# Editing a minibinder against an iridovirus sulfhydryl oxidase

An arginine sets its positive charge among the phenylalanines and leucines of a mostly helical site on the target, a sulfhydryl oxidase from Iridoviridae (possibly one domain of it). A 90-residue minibinder meets this surface with two helices. All structures and binding effects here are computed, and however believable, none has been measured.

Target sequence: MSVYSFEPAGFGPRLWFVLHTAAAAAPTVLTPADRAAWLALLRNLHVLIPCKTCRTNYIKKIAHIDVDNWLRTRDDLFDLTVRIHNSVNGALGKPQFCPRAAAKLYGNGTARGVAVRRSR

Starting binder: DKELAEFLIKIRKLMEQLIKFISQLRKQNKDELAAQIPKHFFDLAAMSLKKESKKSKEKYSPKEKVEDGQTFIIFYKNGKEIARFNLDPQ

The two are predicted to dock like this:
Amino acid sequence: MSVYSFEPAGFGPRLWFVLHTAAAAAPTVLTPADRAAWLALLRNLHVLIPCKTCRTNYIKKIAHIDVDNWLRTRDDLFDLTVRIHNSVNGALGKPQFCPRAAAKLYGNGTARGVAVRRSR
Amino acid sequence: DKELAEFLIKIRKLMEQLIKFISQLRKQNKDELAAQIPKHFFDLAAMSLKKESKKSKEKYSPKEKVEDGQTFIIFYKNGKEIARFNLDPQ
């Protein structure tokens, strides 16, 4: 029996935790090096998506987003990660994750980082 | 086999970027969050690796291991080490 699930309910919370937590930890203004690192991450992240349909949808979403335009500030970057998350949720028929709730959940990043994990 | 090697190369690239983000979290005194990212990342990679190797009932798992004062994340396939990544590069 597999310890891990290949379905969105299994891999999704882990994927989104990594993505949103990393984005919330970014510098307030991204340097060119920060932008390059984030572009590389976003364009290669699909290898961490075990669901074939989910992986294909992610690749399509990234191809249609002007990701360079979203990598100026931490706030823009964080909003981009929520936008990607909701594109995947929409394709799966799941409810939209409220951007304000997402920002509150991930925005503090200290002892409340434990609380962030608890919500998913 | 060739697909597995290519997959592991891409995982290594992603891990290198994630180590930078872990360092950023540690600089912000967010050590608990920093400790969770590699755990979730490697769970995801293990799931994807197992899916990519879908022809067998193989078991993939990550494990944190401290060797010589350095922390590694090690991937196992049916109990055999197939890759490792250093979380403390310098």

Each round edits the incumbent, the best binder so far.

## Round 1: L18V

L18V improves predicted binding and becomes the incumbent. In helix 1, binder L18 rests against target V18 and L41, whereas the shorter valine keeps no regular contact. Binder D43 also stops packing against target R14. Lost contacts do not explain a gain, though the smaller side chain may let the helix sit more comfortably.

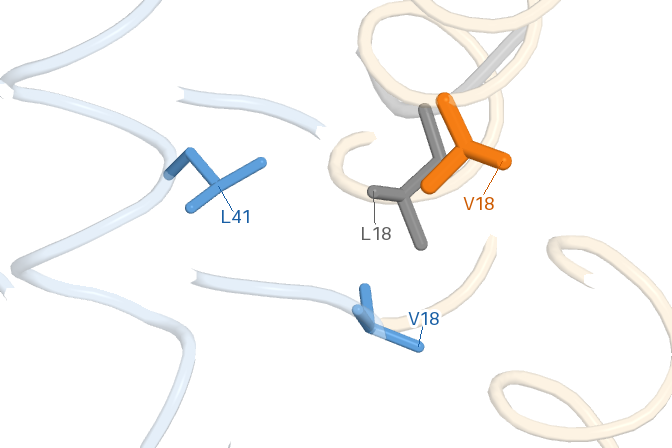
L18V, with the old side chain in gray, the new one in orange, and target V18 and L41 in blue. The close-ups each come from a single predicted structure, whose polar contacts are dashed; the description keeps to bonds found in a majority of the models.

## Round 2: S48I

S48I scores below the incumbent and is dropped. The helix 2 serine hydrogen-bonds to the backbone of target V47, and isoleucine trades that bond for nonpolar contact with target L48, I49 and P50. Binder E52 also loses its salt bridge to target R55. Here the added packing, including some elsewhere, apparently fails to repay the polar losses.

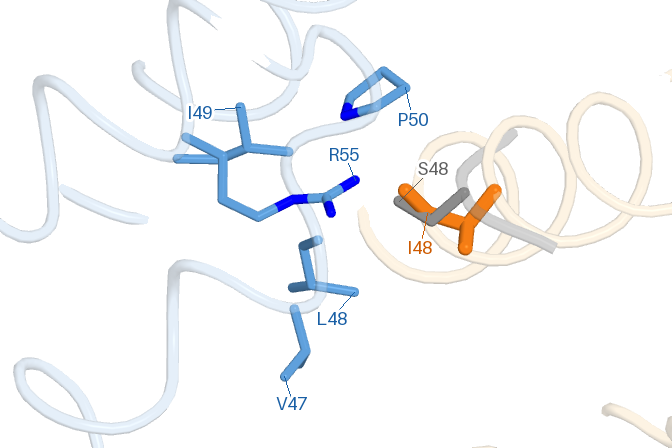
S48I beside target V47, L48, I49, P50 and R55.

## Round 3: L14Q and L33Q

With L14Q and L33Q, predicted binding is sharply reduced, and neither edit is kept. Binder L14 in helix 1 lies against target L41, N44, V47 and L48, while binder L33 in helix 2 covers target F17 and T21. The variant cannot be placed reliably. Polar amides probably suit these greasy patches poorly, but the blame cannot be divided.

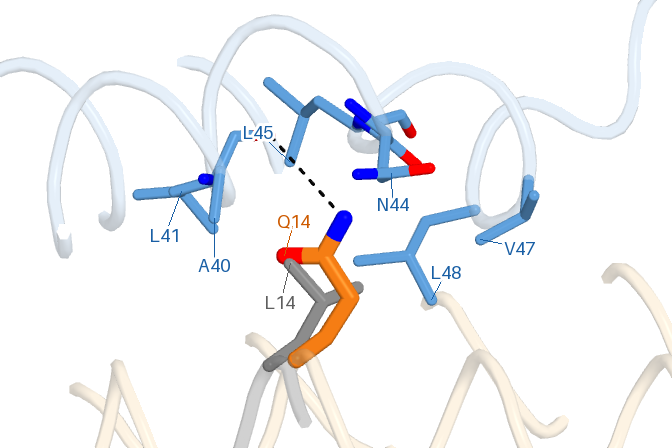
L14Q with target L41, N44, V47 and L48.

## Round 4: K10H, L44D and A45Y

K10H, L44D and A45Y together score far below the incumbent, which stays. Binder K10 leans on target V47, binder A45 grazes target L48, and binder L44 nestles among target F11, R14, L15 and L48. No trustworthy pose emerges. A carboxylate in that largely hydrophobic pocket is a likely culprit, even with arginine nearby, but it is not tested alone.

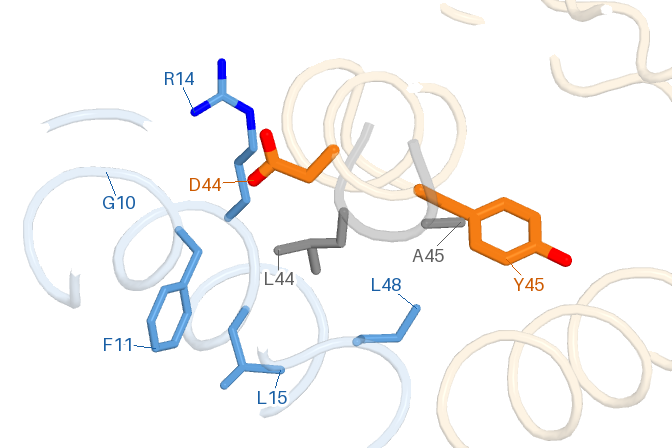
L44D and A45Y, laid onto the earlier design's pose, near target F11, R14, L15 and L48.

## Round 5: L14A

L14A greatly reduces predicted binding and is discarded. Alanine removes most of the side chain that touches target L41, N44, V47 and L48, and the binder's placement becomes uncertain. This single edit suggests that the leucine's bulk helps anchor helix 1.

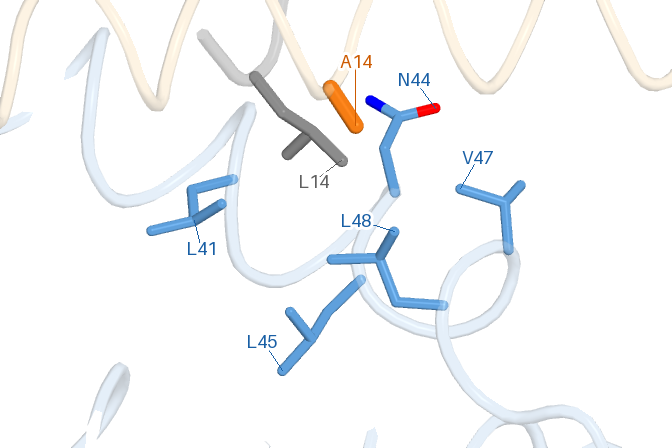
L14A facing target L41, N44, L45, V47 and L48.

## Round 6: H40Q

Predicted binding is improved by H40Q, which joins L18V in the incumbent. The helix 2 histidine lies against target R14 and F17. Glutamine keeps both, reaches target V18 and G113, and hydrogen-bonds to the backbone of target V114. Binder Q36 and D43 gain hydrogen bonds to the target's G113 backbone and Y4, respectively. A flexible amide seems better able than a ring to reach the loop backbone.

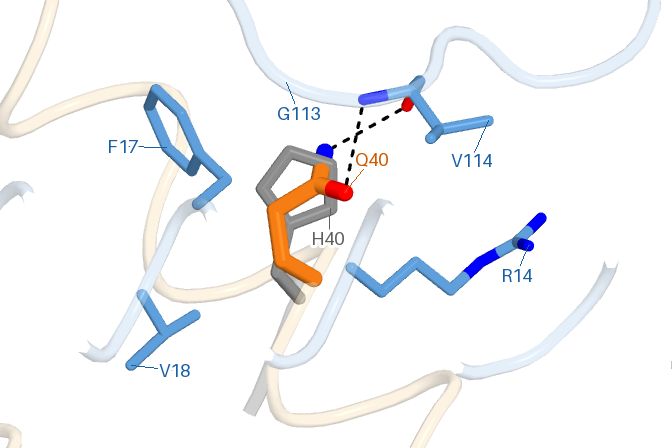
H40Q among target R14, F17, V18, G113 and V114.

## Round 7: Q24R and S48I

The pair Q24R and S48I scores well below the incumbent and is set aside. Binder Q24 only brushes target A25, A26 and P27, while arginine contacts P27 and forms a salt bridge with target D34. Binder I48 replaces the serine's hydrogen bond with packing against target L48. The pose shifts, and binder L14, L25 and Q28 each lose a contact, which may outweigh the new bridge.

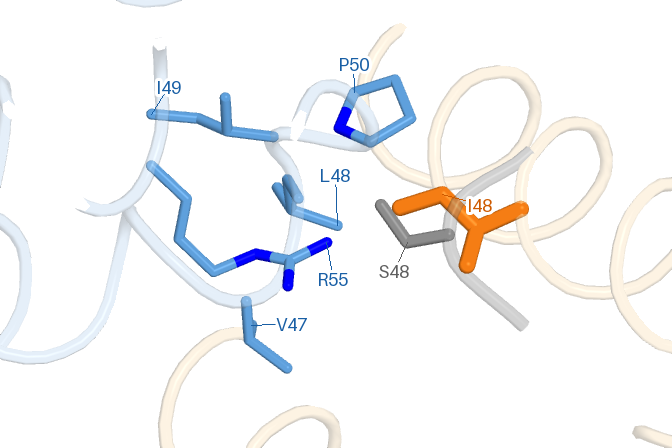
S48I near target V47, L48, I49 and P50.

## Round 8: K54E

K54E leaves predicted binding essentially unchanged and is not adopted. The helix 2 lysine has no lasting target contact, and glutamate merely skims target F6. Charge probably matters little this far out on the rim.

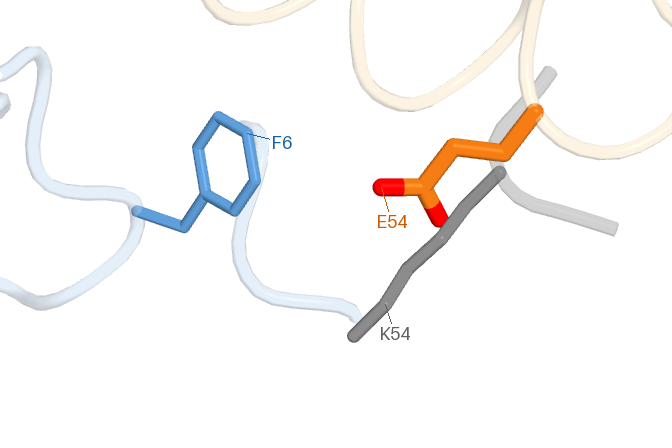
K54E next to target F6.

## Round 9: K10E, I11L and F42E

Predicted binding is heavily reduced by K10E, I11L and F42E, so the incumbent holds. Binder K10 meets target N44 and V47, binder I11 also meets V47, and binder F42 hardly reaches target Y4. The variant has no dependable pose. Disturbed helix 1 packing or a fold weakened by losing phenylalanine could each be responsible.

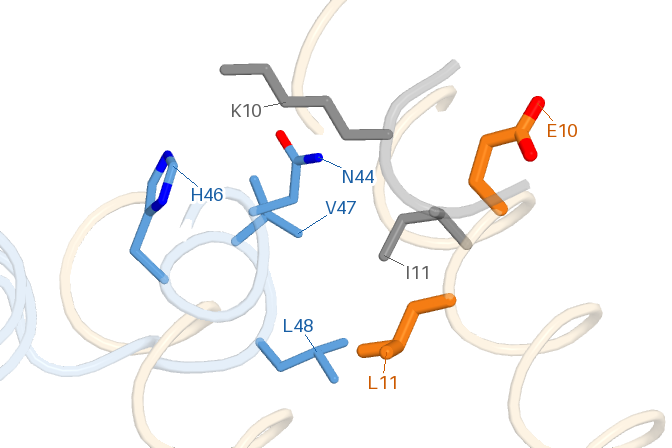
K10E and I11L, laid onto the earlier design's pose, by target N44, H46, V47 and L48.

## Round 10: Q36E and K54E

Q36E with K54E scores about level with the incumbent, and neither is retained. Binder Q36 touches target F17 and R112 and hydrogen-bonds to the G113 backbone, whereas glutamate keeps only F17. Binder E54 again grazes target F6. The Q36 hydrogen bond therefore looks dispensable.

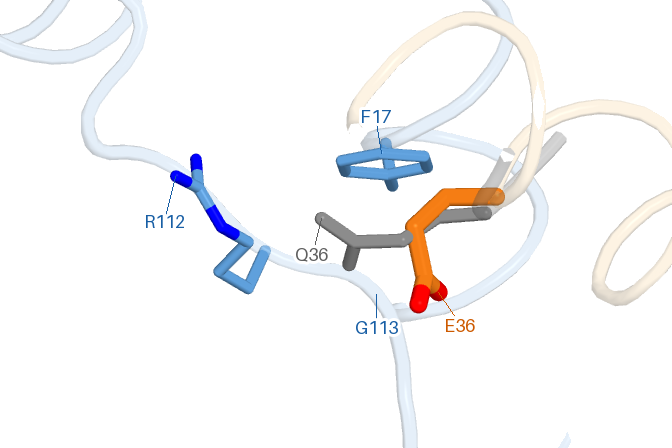
Q36E beside target F17, R112 and G113.

## Round 11: L14A

L14A, now alongside binder Q40, scores below the incumbent and is rejected. Leucine's contacts with target L41, N44, L45 and L48 dwindle to a faint touch on L41. The penalty is milder than in round 5, perhaps because helix 2 now holds the pose better.

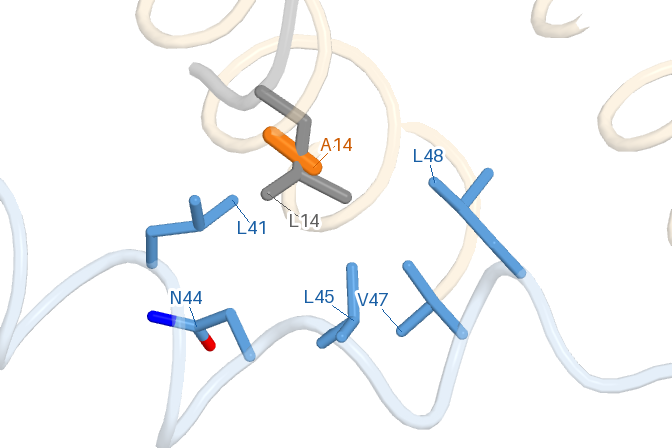
L14A opposite target L41, N44, L45 and L48.

## Round 12: F21Q and K50A

Together, F21Q and K50A reduce predicted binding and are not carried forward. In helix 1, binder F21 fits against target A22, W38 and L41, and glutamine gives up L41. In helix 2, binder K50 lies along target Y4 and F6, while alanine scarcely reaches F6. Binder I37 also loses target F17 and V18. Thinner nonpolar packing is a plausible cause, through either edit or both.

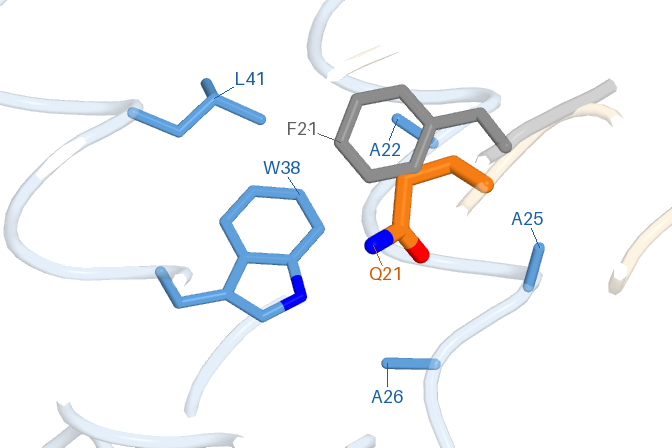
F21Q with target A22, W38 and L41.

## Round 13: S48I

On the current incumbent, S48I alone strongly reduces predicted binding and is dropped. Isoleucine cannot make the serine's side-chain hydrogen bond to the target V47 backbone, and no reliable pose is found. The contacts do not explain why the cost exceeds that in round 2.

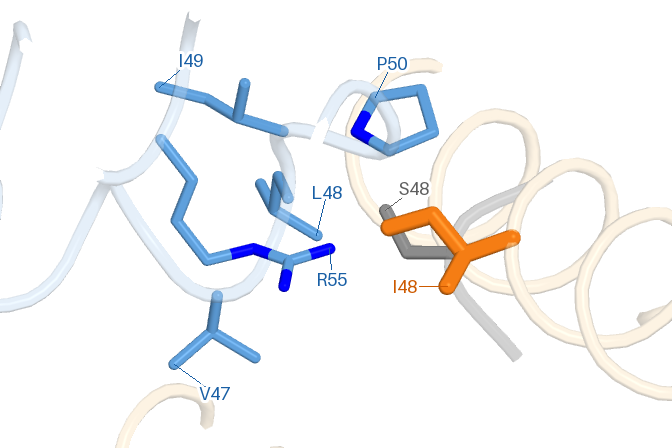
S48I alongside target V47, L48, I49 and P50.

## Round 14: L14F and F42M

L14F plus F42M scores far below the incumbent, and both are discarded. Binder F14 retains target L41, L45 and L48, adding V18 and losing N44. Binder M42 gives up the old ring's slight touch on target Y4. Binder Q28, Q36 and I37 each lose an interaction. An oversized residue at 14 may pry the interface open, although F42M could also unsettle the fold.

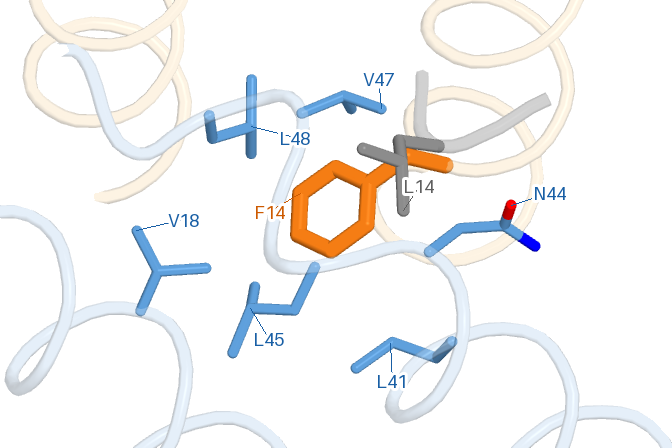
L14F among target V18, L41, N44, L45 and L48.

## Round 15: Q17S, S48I and K54E

Q17S, S48I and K54E improve predicted binding, and all three enter the incumbent. Binder Q17 in helix 1 contacts target L41. Serine keeps that contact, adds target A37 and hydrogen-bonds to its backbone. Binder K13 now reaches target N44, and binder K20 reaches target A33 and D34, suggesting that helix 1 sits closer.

Binder I48 swaps the serine's hydrogen bond for contact with target L48, binder E54 makes no stable contact, and binder D43 loses its salt bridge to target R14. Given the earlier results for S48I and K54E, Q17S is the likeliest contributor, though it is not isolated.

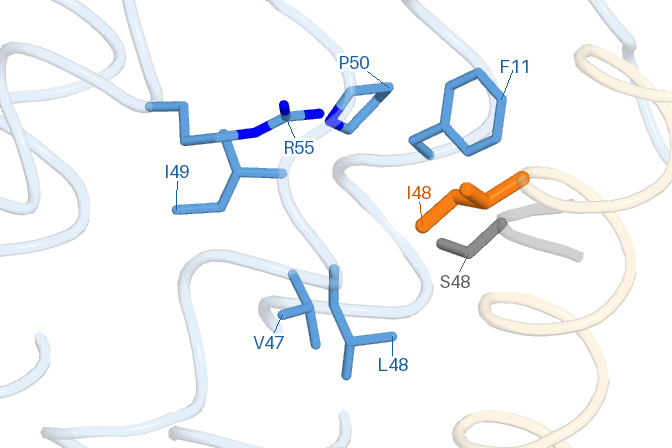
S48I with target F11, V47, L48, I49 and P50.

## Round 16: R12A

R12A reduces predicted binding severely and is not kept. This helix 1 arginine has no persistent target contact, yet without it the complex cannot be modelled with confidence. Interface contacts offer no explanation, but the residue may support the binder's own fold.

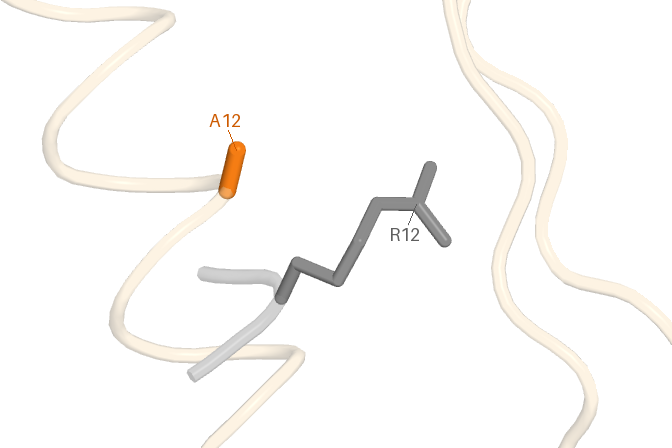
R12A, with no target residue close enough to be drawn.

## Round 17: I48S

Predicted binding is effectively unchanged by the reversal I48S, so isoleucine stays. Serine exchanges packing against target L48 for hydrogen bonds to the target's V47 and L48 backbone, and binder D43 regains its bridge to target R14. Either residue serves in this background, which points further toward Q17S as the source of the round 15 gain.

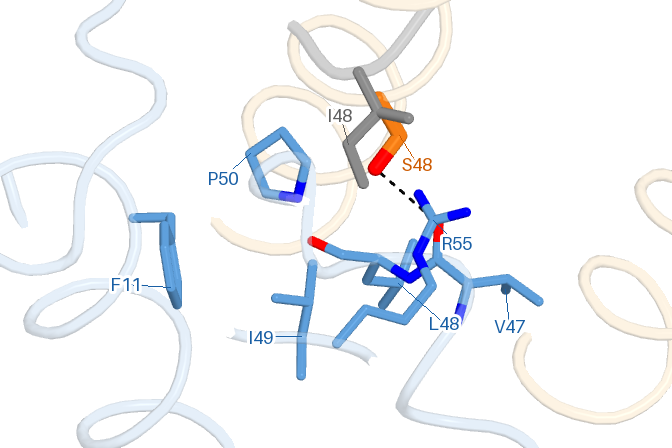
I48S beside target V47, L48, I49 and P50.

## Round 18: Q24M

Q24M scores far below the incumbent and is rejected. Binder Q24 now hydrogen-bonds to target D34, whereas methionine can only lie against target D34, A37 and W38. Binder S17 loses its bond to the target A37 backbone, and binder K13 and L14 each lose a contact. The amide appears to help hold helix 1 in register.

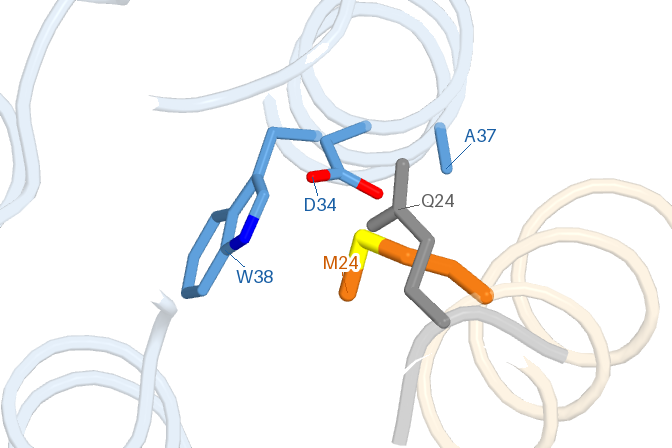
Q24M, with the old binder laid onto the new pose, near target D34, A37 and W38.

## Round 19: A45I and K51Q

With A45I and K51Q, predicted binding is improved, and both helix 2 edits are kept. Binder I45, like the alanine, only grazes target L48. Binder K51 has no consistent contact in the incumbent, but glutamine settles against target F6 and P50 and hydrogen-bonds to the P50 backbone. Binder D43 recovers its salt bridge to target R14. The contacts favor K51Q as the explanation, though the edits are not separated.

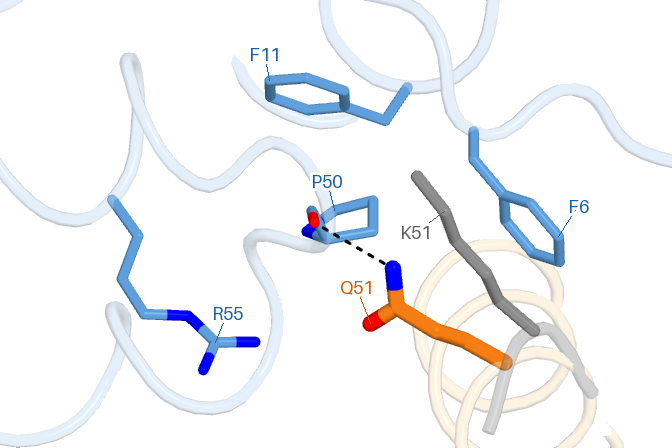
K51Q near target F6, F11, P50 and R55.

## What this target wants from a binder

The best design comes from round 19 and carries Q17S, L18V, H40Q, A45I, S48I, K51Q and K54E. Its predicted binding is greatly improved over the start, with a confidently modelled interface.

Final binder: DKELAEFLIKIRKLMESVIKFISQLRKQNKDELAAQIPKQFFDLIAMILKQESEKSKEKYSPKEKVEDGQTFIIFYKNGKEIARFNLDPQ

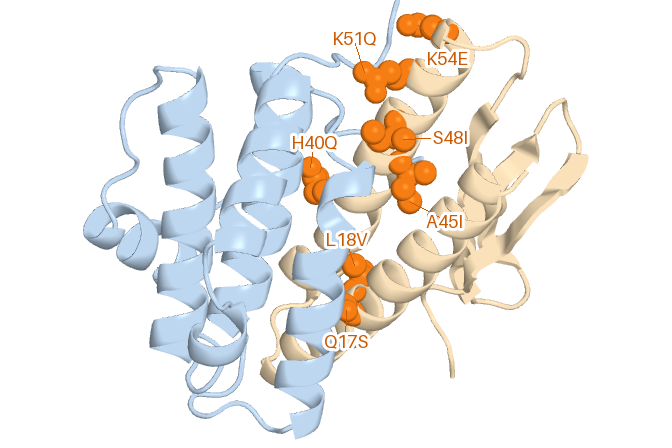
The final complex, with the target in pale blue, the binder in pale orange, and side chains that differ from the start as orange spheres.

The predictions favor a hydrophobic center. The clearest case is a medium-sized side chain, leucine, at binder position 14, against target L41, L45 and L48. Grouped edits also support keeping binder F21 by target W38, binder L33 over target F17 and T21, and binder L44 by target F11 and L15. At binder position 18, valine is preferred to leucine.

Around that center, the predictions favor neutral hydrogen-bonding side chains: binder Q40 for the target V114 backbone and binder Q24 for target D34. Binder S17 and Q51, reaching the backbone of target A37 and P50, look useful on less direct evidence. Binder D43 pairs with target R14 but is never edited. Binder position 54 tolerates either charge, and position 48 accepts serine throughout but isoleucine only in designs carrying S17 and E54.

The changes to avoid are shrinking binder L14, replacing binder Q24 with a nonpolar residue and, less certainly, enlarging L14 or putting polar groups in the hydrophobic center. Binder R12 is also best left in place, since a residue with no target contact can still matter to predicted binding.